The starting design is a 75-residue minibinder that sits against a largely loop-built surface of its target, a glutathione peroxidase from Pentapetalae. All structures and binding effects described here are computed, not measured.

Target sequence: MGLVESVPEKSVHEFIVKDYRGKDVDLSIYKGKVLLIVNVASKCGFTNIQVPQLTELYKKYKDQGFEVLAFPCNQFLYQSPGTSEQQRKFACERFKADYPVFRKACVNGPKTLPLYKFLKASKINGETEWANRVKWNFTKFLIDVDGKVIYRRGLNTPPFKMEDRIVKALEDRAARTQTKY

Starting design: MKYTKKELEEGIFEALDILKKYGMVPNKEEAKKQIKEDPEEAYKQIIAAYAILKSMGMASEEDLKELEKFIKKYQ

The predicted pose of the binder on its target:
């Protein structure tokens, strides 16, 4: 007799996180939007590829209900040093990142942000903790309008390679919005 | 005992030269701080970086084999 595992009923909208100043942000404000949640780093060798592409995707799709939620993370060999405010300033000034940059967070280990515990559990690559851990900087979780994780890619997939999945999610959003009226 | 904490730290630091070559770790001195604080976590990160480099097709076969040798040594 196998045990029945409960299926998570949560969505990202049930979480409260801190912005770069330490102020609470209730993610329920993102209901109905397609989200790309990304752990970012200022001192990674791939930052000059990943961040500009995130910025361009945001500019292209923001008016269609797309958001990028960036979480600086220093856990991958300390490639995002300094304060949350400094990480936001770097992204805004160097790359014109005008999407939200939140407080620095842990994405693995005992201090993992509750949002990231949900993200990792909701879109798993396998049954082990290793398969589901965030592997490196620039791990990207695509979130549908209901706050569910629908797609996950890491450093080896630059943001532009995810554009077809973003477009599909936005088309589904648009179809639902039209039907509901 | 297979290795001391210090031996693992030194081995990880040597592996960083390959990661740096491919842009995974641009600054070895900052990485050294984490390696000293939590070498077991840093070791797991080398494994992850190896898998990423392999999947991207960026790294030479020689560099991948050297990382594999490191991973097996401290497994």
């Amino acid at each position: 007799m196998g045990l029945v595992e409960s299926v998570p009923e949560k969505s990202v909208h049930e979480f409260i996180v801190k912005d770069y100043r330490g102020k609470d942000v209730d993610l329920s404000i993102y209901k109905g939007k397609v989200l790309l949640i990304v752990n970012v780093a200022s001192k990674c060798g791939f930052t000059n590829i990943q961040v500009p592409q995130l910025t361009e995707l945001y500019k292209k799709y923001k008016d269609q209900g797309f958001e990028v939620l960036a979480f600086p993370c220093n856990q991958f060999l300390y490639q995002s040093p300094g304060t949350s405010e400094q990480q936001r300033k770097f992204a805004c000034e160097r790359f014109k990142a005008d999407y939200p940059v939140f407080r620095k967070a842990c994405v693995n280990g005992p201090k993992t942000l509750p949002l990231y515990k949900f993200l990792k559990a909701s879109k798993i690559n396998g049954e082990t903790e290793w398969a589901n851990r965030v592997k490196w900087n620039f791990t990207k979780f695509l979130i549908d309008v209901d706050g569910k994780v629908i797609y996950r890619r890491g450093l080896n997939t630059p943001p532009f390679k995810m554009e077809d999945r973003i477009v599909k999610a936005l088309e589904d959003r648009a179809a639902r919005t039209q039907t509901k009226y | 005992m297979k290795y001391t904490k210090k031996e693992l730290e030194e081995g990880i630091f040597e592996a960083l030269d390959i990661l740096k070559k491919y842009g995974m770790v641009p600054n070895k001195e900052e990485a050294k701080k984490q390696i000293k604080e939590d070498p077991e976590e840093a070791y797991k990160q080398i494994i992850a970086a190896y898998a990423i480099l392999k999947s991207m097709g960026m790294a030479s076969e020689e560099d991948l084999k050297e990382l594999e040798k490191f991973i097996k040594k401290y497994q």

Binder helix 3 supplies much of the interface. Its Lys44, Ile47 and Ala48 lie against target Trp130, its Gln45, Ala49 and Ile52 meet target Trp136, and its Glu41 forms a salt bridge with target Arg133. In the binder loop before helix 2, Met24 reaches target Phe46, Trp136 and Leu155. On helix 2, Gln34 hydrogen-bonds to the target backbone around Leu77 and Tyr78.

Each variant is made from and compared with the reference, the best design up to that point. Residues belong to the binder unless identified as the target's.

## Variant 1

With Glu30→Val/Ala48→Ile, computed binding goes down sharply. In the reference, Glu30 only grazes target Leu77 and Tyr78, whereas Ala48 fits against target Trp130 and Lys135. A branched isoleucine may crowd that spot, but the variant cannot be placed reliably, so its contacts are unknown.

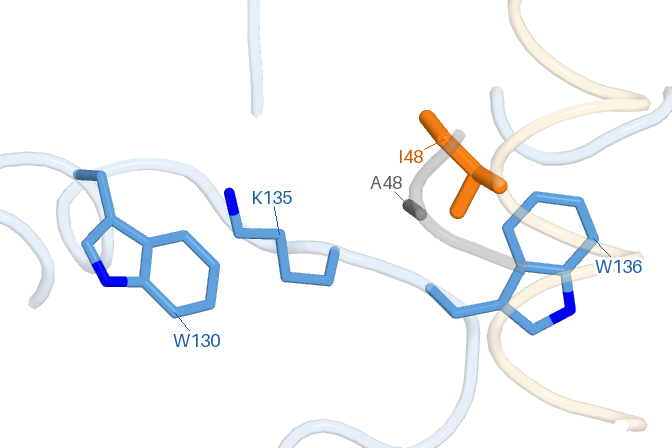
Ala48→Ile beside target Trp130, Lys135 and Trp136, with the old side chain gray, the new one orange and target residues blue. In every panel, a dashed line is a polar contact in that particular model; the description keeps to bonds found in a majority of the models.

## Variant 2

Val25→Leu/Glu41→Trp sends computed binding far down. Val25 normally touches target Leu77 and Trp136, and tryptophan cannot reproduce the salt bridge from Glu41 to target Arg133. Loss of that charge pair is a plausible cause, although no dependable complex is predicted.

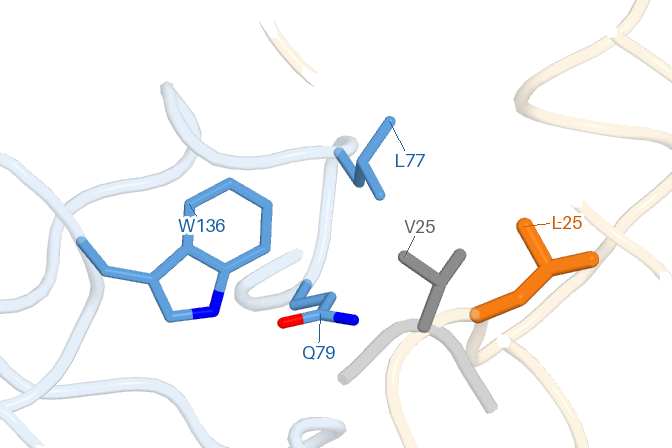
Val25→Leu with target Leu77, Gln79 and Trp136.

## Variant 3

After Val25→Asn/Gln34→Asp, computed binding goes down. The binder shifts, and Asn25 trades the valine's nonpolar contacts for a backbone hydrogen bond to target Gln79. Asp34 still touches target Tyr78 but loses the glutamine's hydrogen bonds to the target backbone. Aspartate is shorter and lacks an amide donor, which probably suits this loop less well.

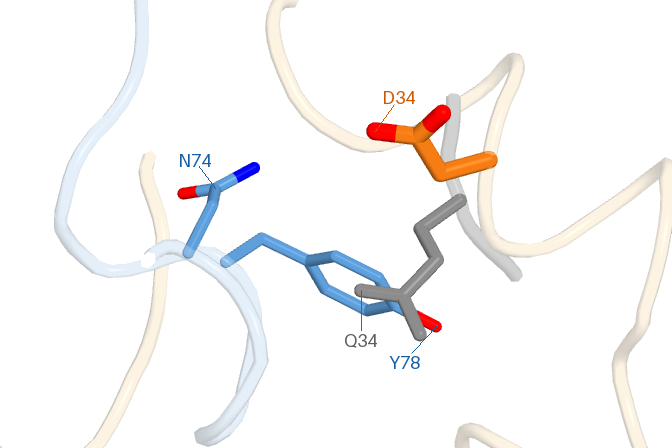
Gln34→Asp with target Asn74 and Tyr78, the old binder overlaid on the new pose.

## Variant 4

Ala31→Ser/Lys44→Pro takes computed binding down steeply. Ala31 rests on target Leu77 and Lys44 on target Trp130. In the repositioned variant, Ser31 merely brushes target Tyr78 and Pro44 has no consistent partner. Proline lacks the backbone NH that helices rely on and may distort helix 3.

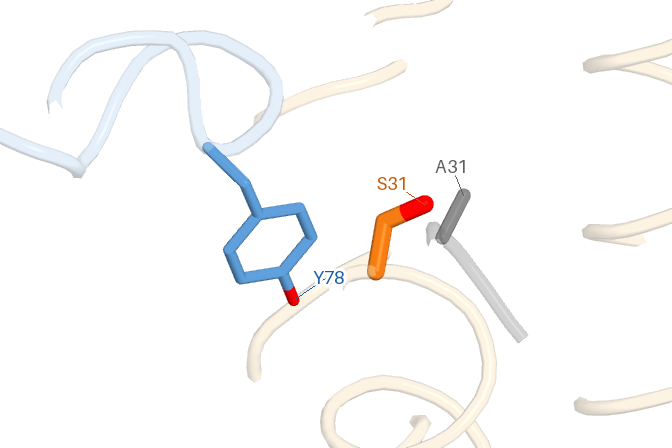
Ala31→Ser near target Tyr78, the old binder overlaid on the new pose.

## Variant 5

For Ala31→Leu/Gln45→Gly, computed binding goes down by a wide margin. Position 31 switches from target Leu77 to target Tyr78. Glycine gives up the hydrogen bond from Gln45 to the backbone of target Gln75, along with close packing against target Phe76 and Trp136. Removing so central a side chain likely contributes, and glycine may also loosen the helix.

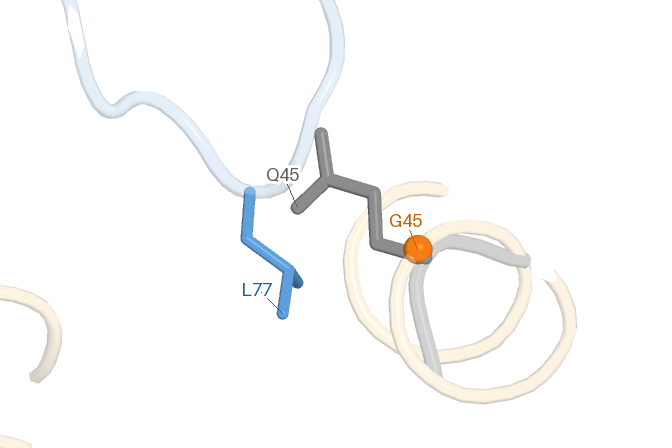
Gln45→Gly near target Leu77.

## Variant 6

Gly23→Asn/Gln34→Met/Glu41→Asn/Ile52→Pro brings computed binding down greatly. No trustworthy placement emerges, and any of the edits could be responsible. In the reference, Gly23 bonds backbone to backbone with target Gly45, Gln34 and Glu41 provide polar anchors, and Ile52 covers target Trp136 and Leu155.

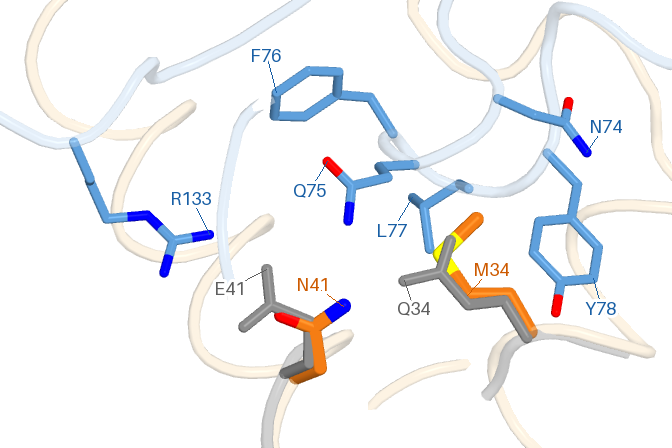
Gln34→Met/Glu41→Asn with target Asn74 through Tyr78 and Arg133, the variant overlaid on the earlier design's pose.

## Variant 7

With Lys28→Tyr/Lys44→Leu, computed binding goes far down. Neither residue at position 28 holds a contact with the target. Leu44 keeps the lysine's contact with target Trp130 and removes a positive charge near target Arg133. The binder nevertheless moves, separating Gly23 from target Gly45 and Met24 from target Phe46 and Leu155. Contacts at the edited sites do not explain this shift.

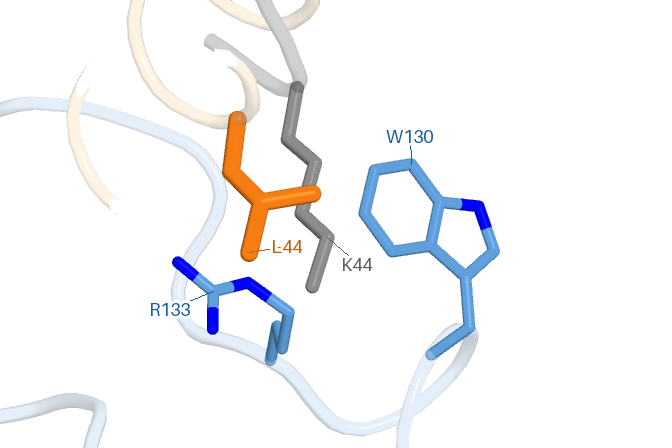
Lys44→Leu with target Trp130 and Arg133.

## Variant 8

Ala49→Pro/Ile52→Glu drives computed binding sharply down. Both original residues lie against target Trp136, and Ile52 also meets target Leu155. The variant's position is uncertain, but a proline within helix 3 and a carboxylate facing a hydrophobic patch are both likely liabilities.

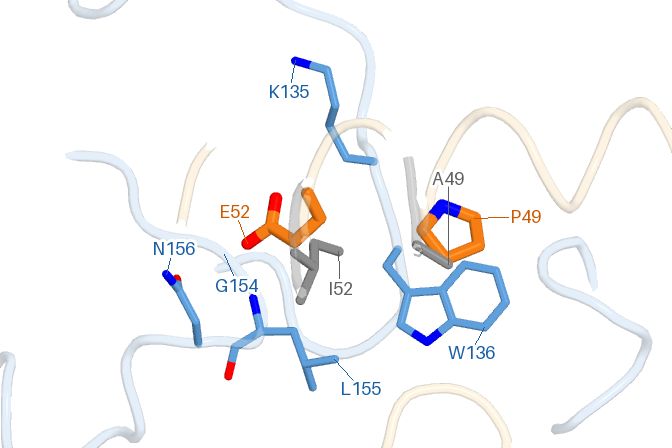
Ala49→Pro/Ile52→Glu with target Lys135, Trp136, Leu155 and Asn156.

## Variant 9

With Lys44→Leu/Gln45→Asn, computed binding goes up, and this variant becomes the reference. Leu44 lies against target Trp130 and Arg133 without the lysine's like charge. The shorter Asn45 preserves the hydrogen bond to the backbone of target Gln75 and the contacts with target Phe76 and Trp136, while adding target Leu77. Because Leu44 also appears in the unfavorable variant 7, the asparagine may be the more useful edit, though neither is tested alone.

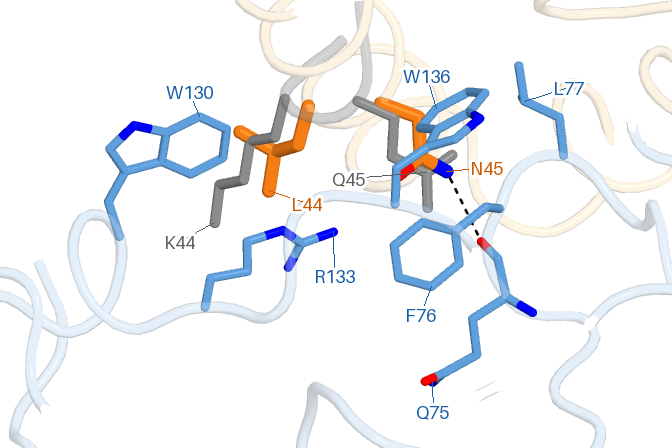
Lys44→Leu/Gln45→Asn with target Gln75, Phe76, Leu77, Trp130, Arg133 and Trp136.

## Variant 10

Glu30→Trp/Ala42→Trp moves computed binding a long way down. Both original residues only skim target Leu77, with Glu30 also near target Tyr78 and Pro81. The large rings may disturb helix packing or obstruct this target loop, but there is no reliable complex in which to check.

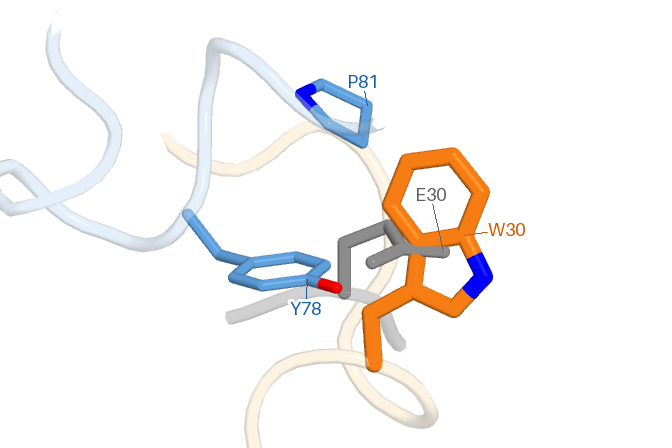
Glu30→Trp near target Tyr78 and Pro81.

## Variant 11

After Glu30→Asp/Lys33→Glu/Glu41→Arg/Leu44→Phe, computed binding goes down heavily. In the reference, Lys33 touches target Tyr78, Leu44 touches target Trp130 and Arg133, and Glu41 pairs with that same arginine. Arg41 would turn this attraction into repulsion, one reasonable explanation for a variant whose binding mode remains unresolved.

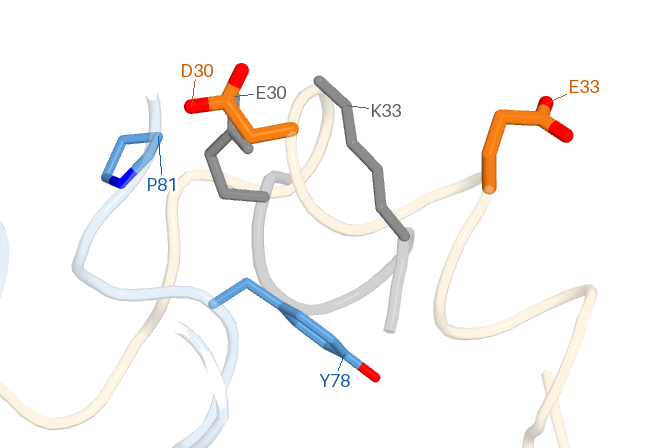
Glu30→Asp/Lys33→Glu near target Tyr78 and Pro81.

## Variant 12

Pro26→Gly/Leu44→Lys takes computed binding up. Pro26 touches target Cys44, whereas Gly26 forms a backbone-to-backbone hydrogen bond with target Leu77, plausibly helped by glycine's free NH and flexibility. Leu16 and Ala31 also gain contact with target Leu77, although Met24 leaves target Phe46 and Leu155.

The restored Lys44 again puts a like charge near target Arg133, so leucine is evidently dispensable here. The new reference carries Gly26 and Asn45, with position 44 back to its starting residue.

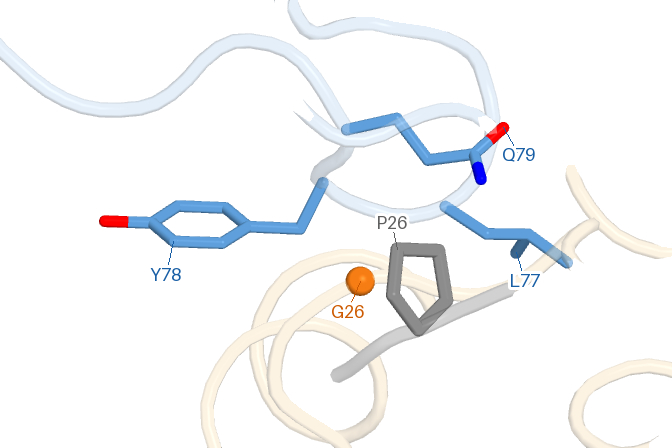
Pro26→Gly with target Leu77, Tyr78 and Gln79, the old binder overlaid on the new pose.

## Variant 13

For Glu41→Phe/Ala48→Ile, computed binding goes down steeply. Phe41 leans on target Gln75 instead of forming a salt bridge with target Arg133. Ile48 meets target Trp136 instead of target Trp130 and Lys135. Together with variants 1, 2, 6 and 11, this suggests a preference for an acid at 41 and a small residue at 48, without separating their effects.

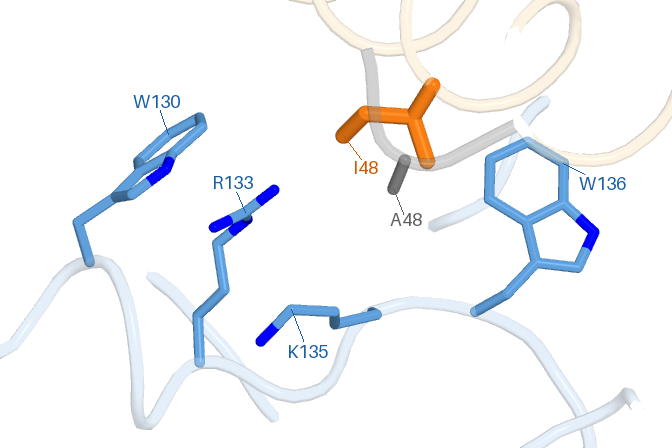
Ala48→Ile with target Trp130, Arg133, Lys135 and Trp136.

## Variant 14

Val25→Asp/Gln34→Ile/Asn45→Tyr/Ile52→Gln sends computed binding far down. No credible arrangement is predicted. The edits put polar groups where Val25 meets target Leu77 and where Ile52 meets target Trp136 and Leu155. They also remove the Gln34 amide and replace the compact Asn45, which bonds to target Gln75 and Arg133, with a ring that may not fit.

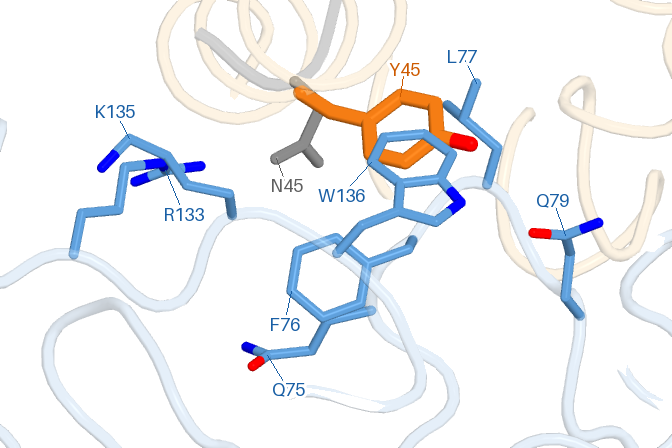
Asn45→Tyr with target Gln75, Phe76, Leu77, Arg133 and Trp136, the variant overlaid on the earlier design's pose.

## Variant 15

After Ala15→Leu/Met24→Phe/Glu30→Lys/Asn45→Asp, computed binding goes up, and all four edits pass into the reference. Where Met24 touches only target Trp136, Phe24 spans target Phe46, Trp136 and Leu155, a hydrophobic cluster well suited to an aromatic ring. Asp45 stays against target Phe76 and Trp136 and turns the hydrogen bond to target Arg133 into a salt bridge.

Position 30 touches target Tyr78 before and after, and position 15 has no stable target contact in either design. Phe24 and Asp45 are thus the likeliest contributors, though their effects are not isolated.

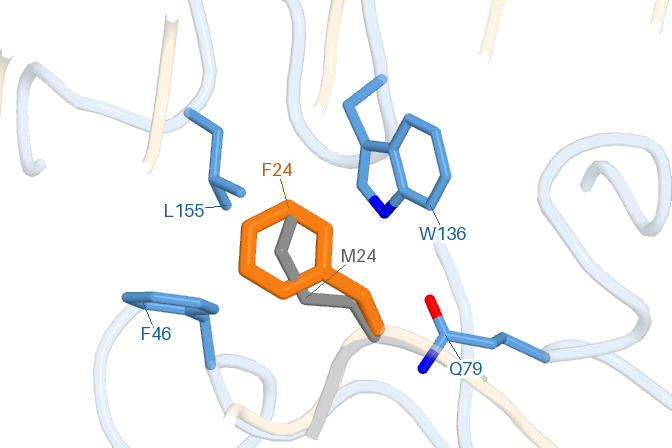
Met24→Phe with target Phe46, Gln79, Trp136 and Leu155.

## Variant 16

Ala31→Val/Lys44→Gln brings computed binding sharply down. Ala31 sits against target Leu77, where valine may be too bulky, and Lys44 lies along target Arg133. Removing the like charge is not enough to make this pair favorable, and without a dependable placement the cause stays uncertain.

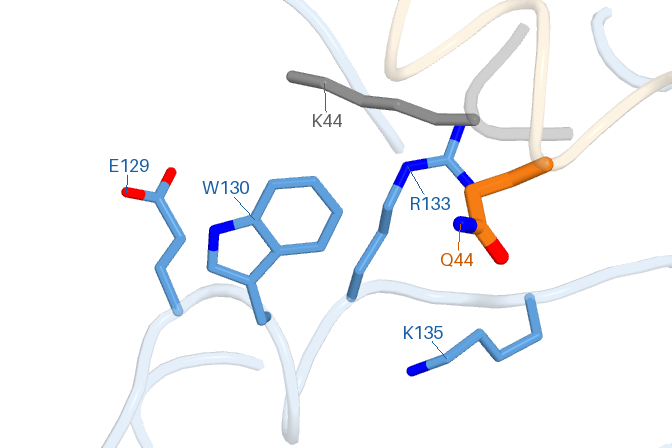
Lys44→Gln with target Glu129, Trp130, Arg133 and Lys135.

## Variant 17

With Leu16→Met/Phe24→Met/Lys30→Ala/Met56→Leu, computed binding goes down greatly. Positions 16, 30 and 56 keep their partners. Met24 retains target Trp136 and Leu155 and adds a backbone hydrogen bond to the tryptophan, but loses target Phe46. Backbone hydrogen bonds from Gly23, Gly26 and Glu41 to target Gln79, Leu77 and Arg133, respectively, also disappear. The phenyl ring may help seat the binder loop, consistent with variant 15, although the other edits could contribute.

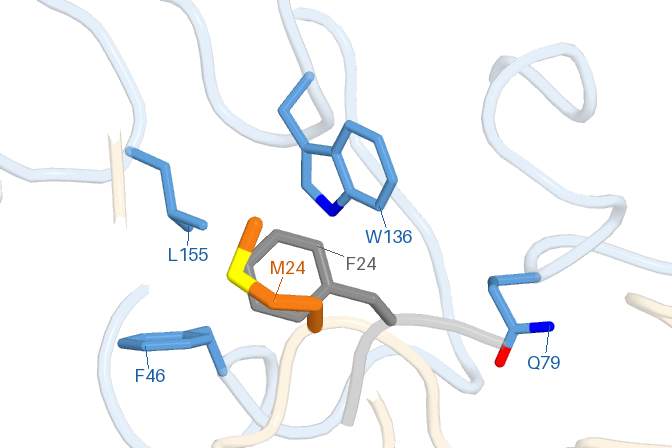
Phe24→Met with target Phe46, Gln79, Trp136 and Leu155.

## Variant 18

Val25→Tyr/Gly26→Leu takes computed binding far down. In the reference, Val25 makes only glancing contact with target Leu77 and Gln79, while Gly26 bonds to the backbone of target Leu77. Larger side chains may prevent that close approach, but the modelled complex is too uncertain to show it.

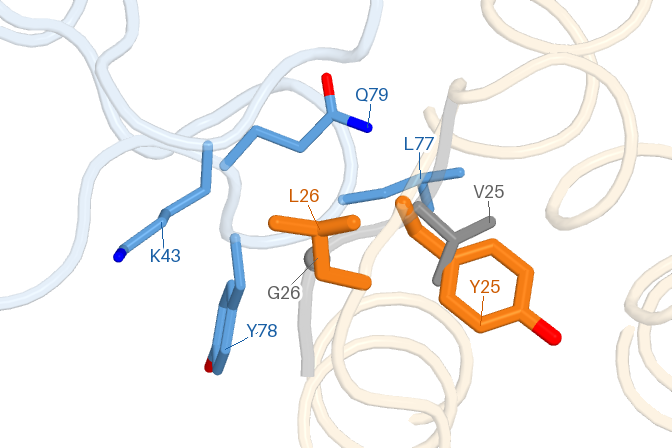
Val25→Tyr/Gly26→Leu with target Lys43, Leu77, Tyr78 and Gln79.

## Final design and target preferences

The best design is variant 15, whose computed binding is far above that of the start and whose interface is predicted with confidence. Its net edits are Ala15→Leu/Met24→Phe/Pro26→Gly/Glu30→Lys/Gln45→Asp.

Final sequence: MKYTKKELEEGIFELLDILKKYGFVGNKEKAKKQIKEDPEEAYKDIIAAYAILKSMGMASEEDLKELEKFIKKYQ

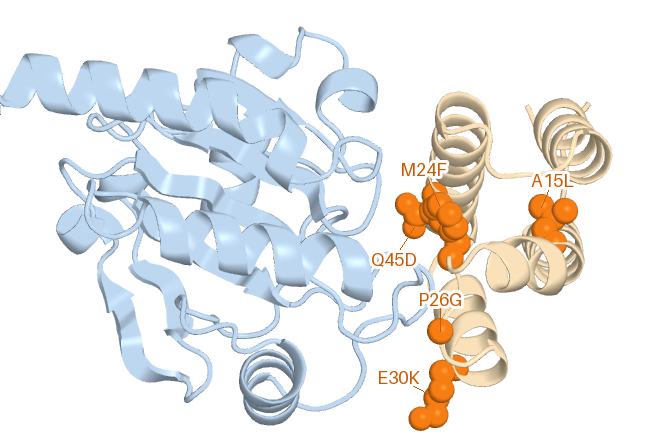
The final complex, with the target pale blue, the binder pale orange and side chains that differ from the start as orange spheres.

Every variant combines edits, so preferences at single positions are inferred. In the binder loop, the predictions favor an aromatic residue at 24 against target Phe46, Trp136 and Leu155, with glycines at 23 and 26 bonding to the target backbone. On helix 2, they favor a small alanine at 31 beside target Leu77 and a glutamine at 34 that reaches the backbone of target Asn74, Leu77 and Tyr78.

On helix 3, the predictions favor glutamate at 41 and a short polar residue at 45, aspartate in the best design, both engaging target Arg133. They also favor a nonpolar face over target Trp130 and Trp136, with alanines at 48 and 49 and a larger hydrophobic side chain at 52. Ile47, Ser55, Met56 and Met58 extend the interface, but the variants say little about alternatives there. Lysine is tolerated at 44 despite the nearby target arginine.

The predictions argue against prolines in helix 3, added bulk at 26, 31 or 48, glycine or a large ring at 45, polar residues at 52, and loss of either the amide at 34 or the negative charge at 41.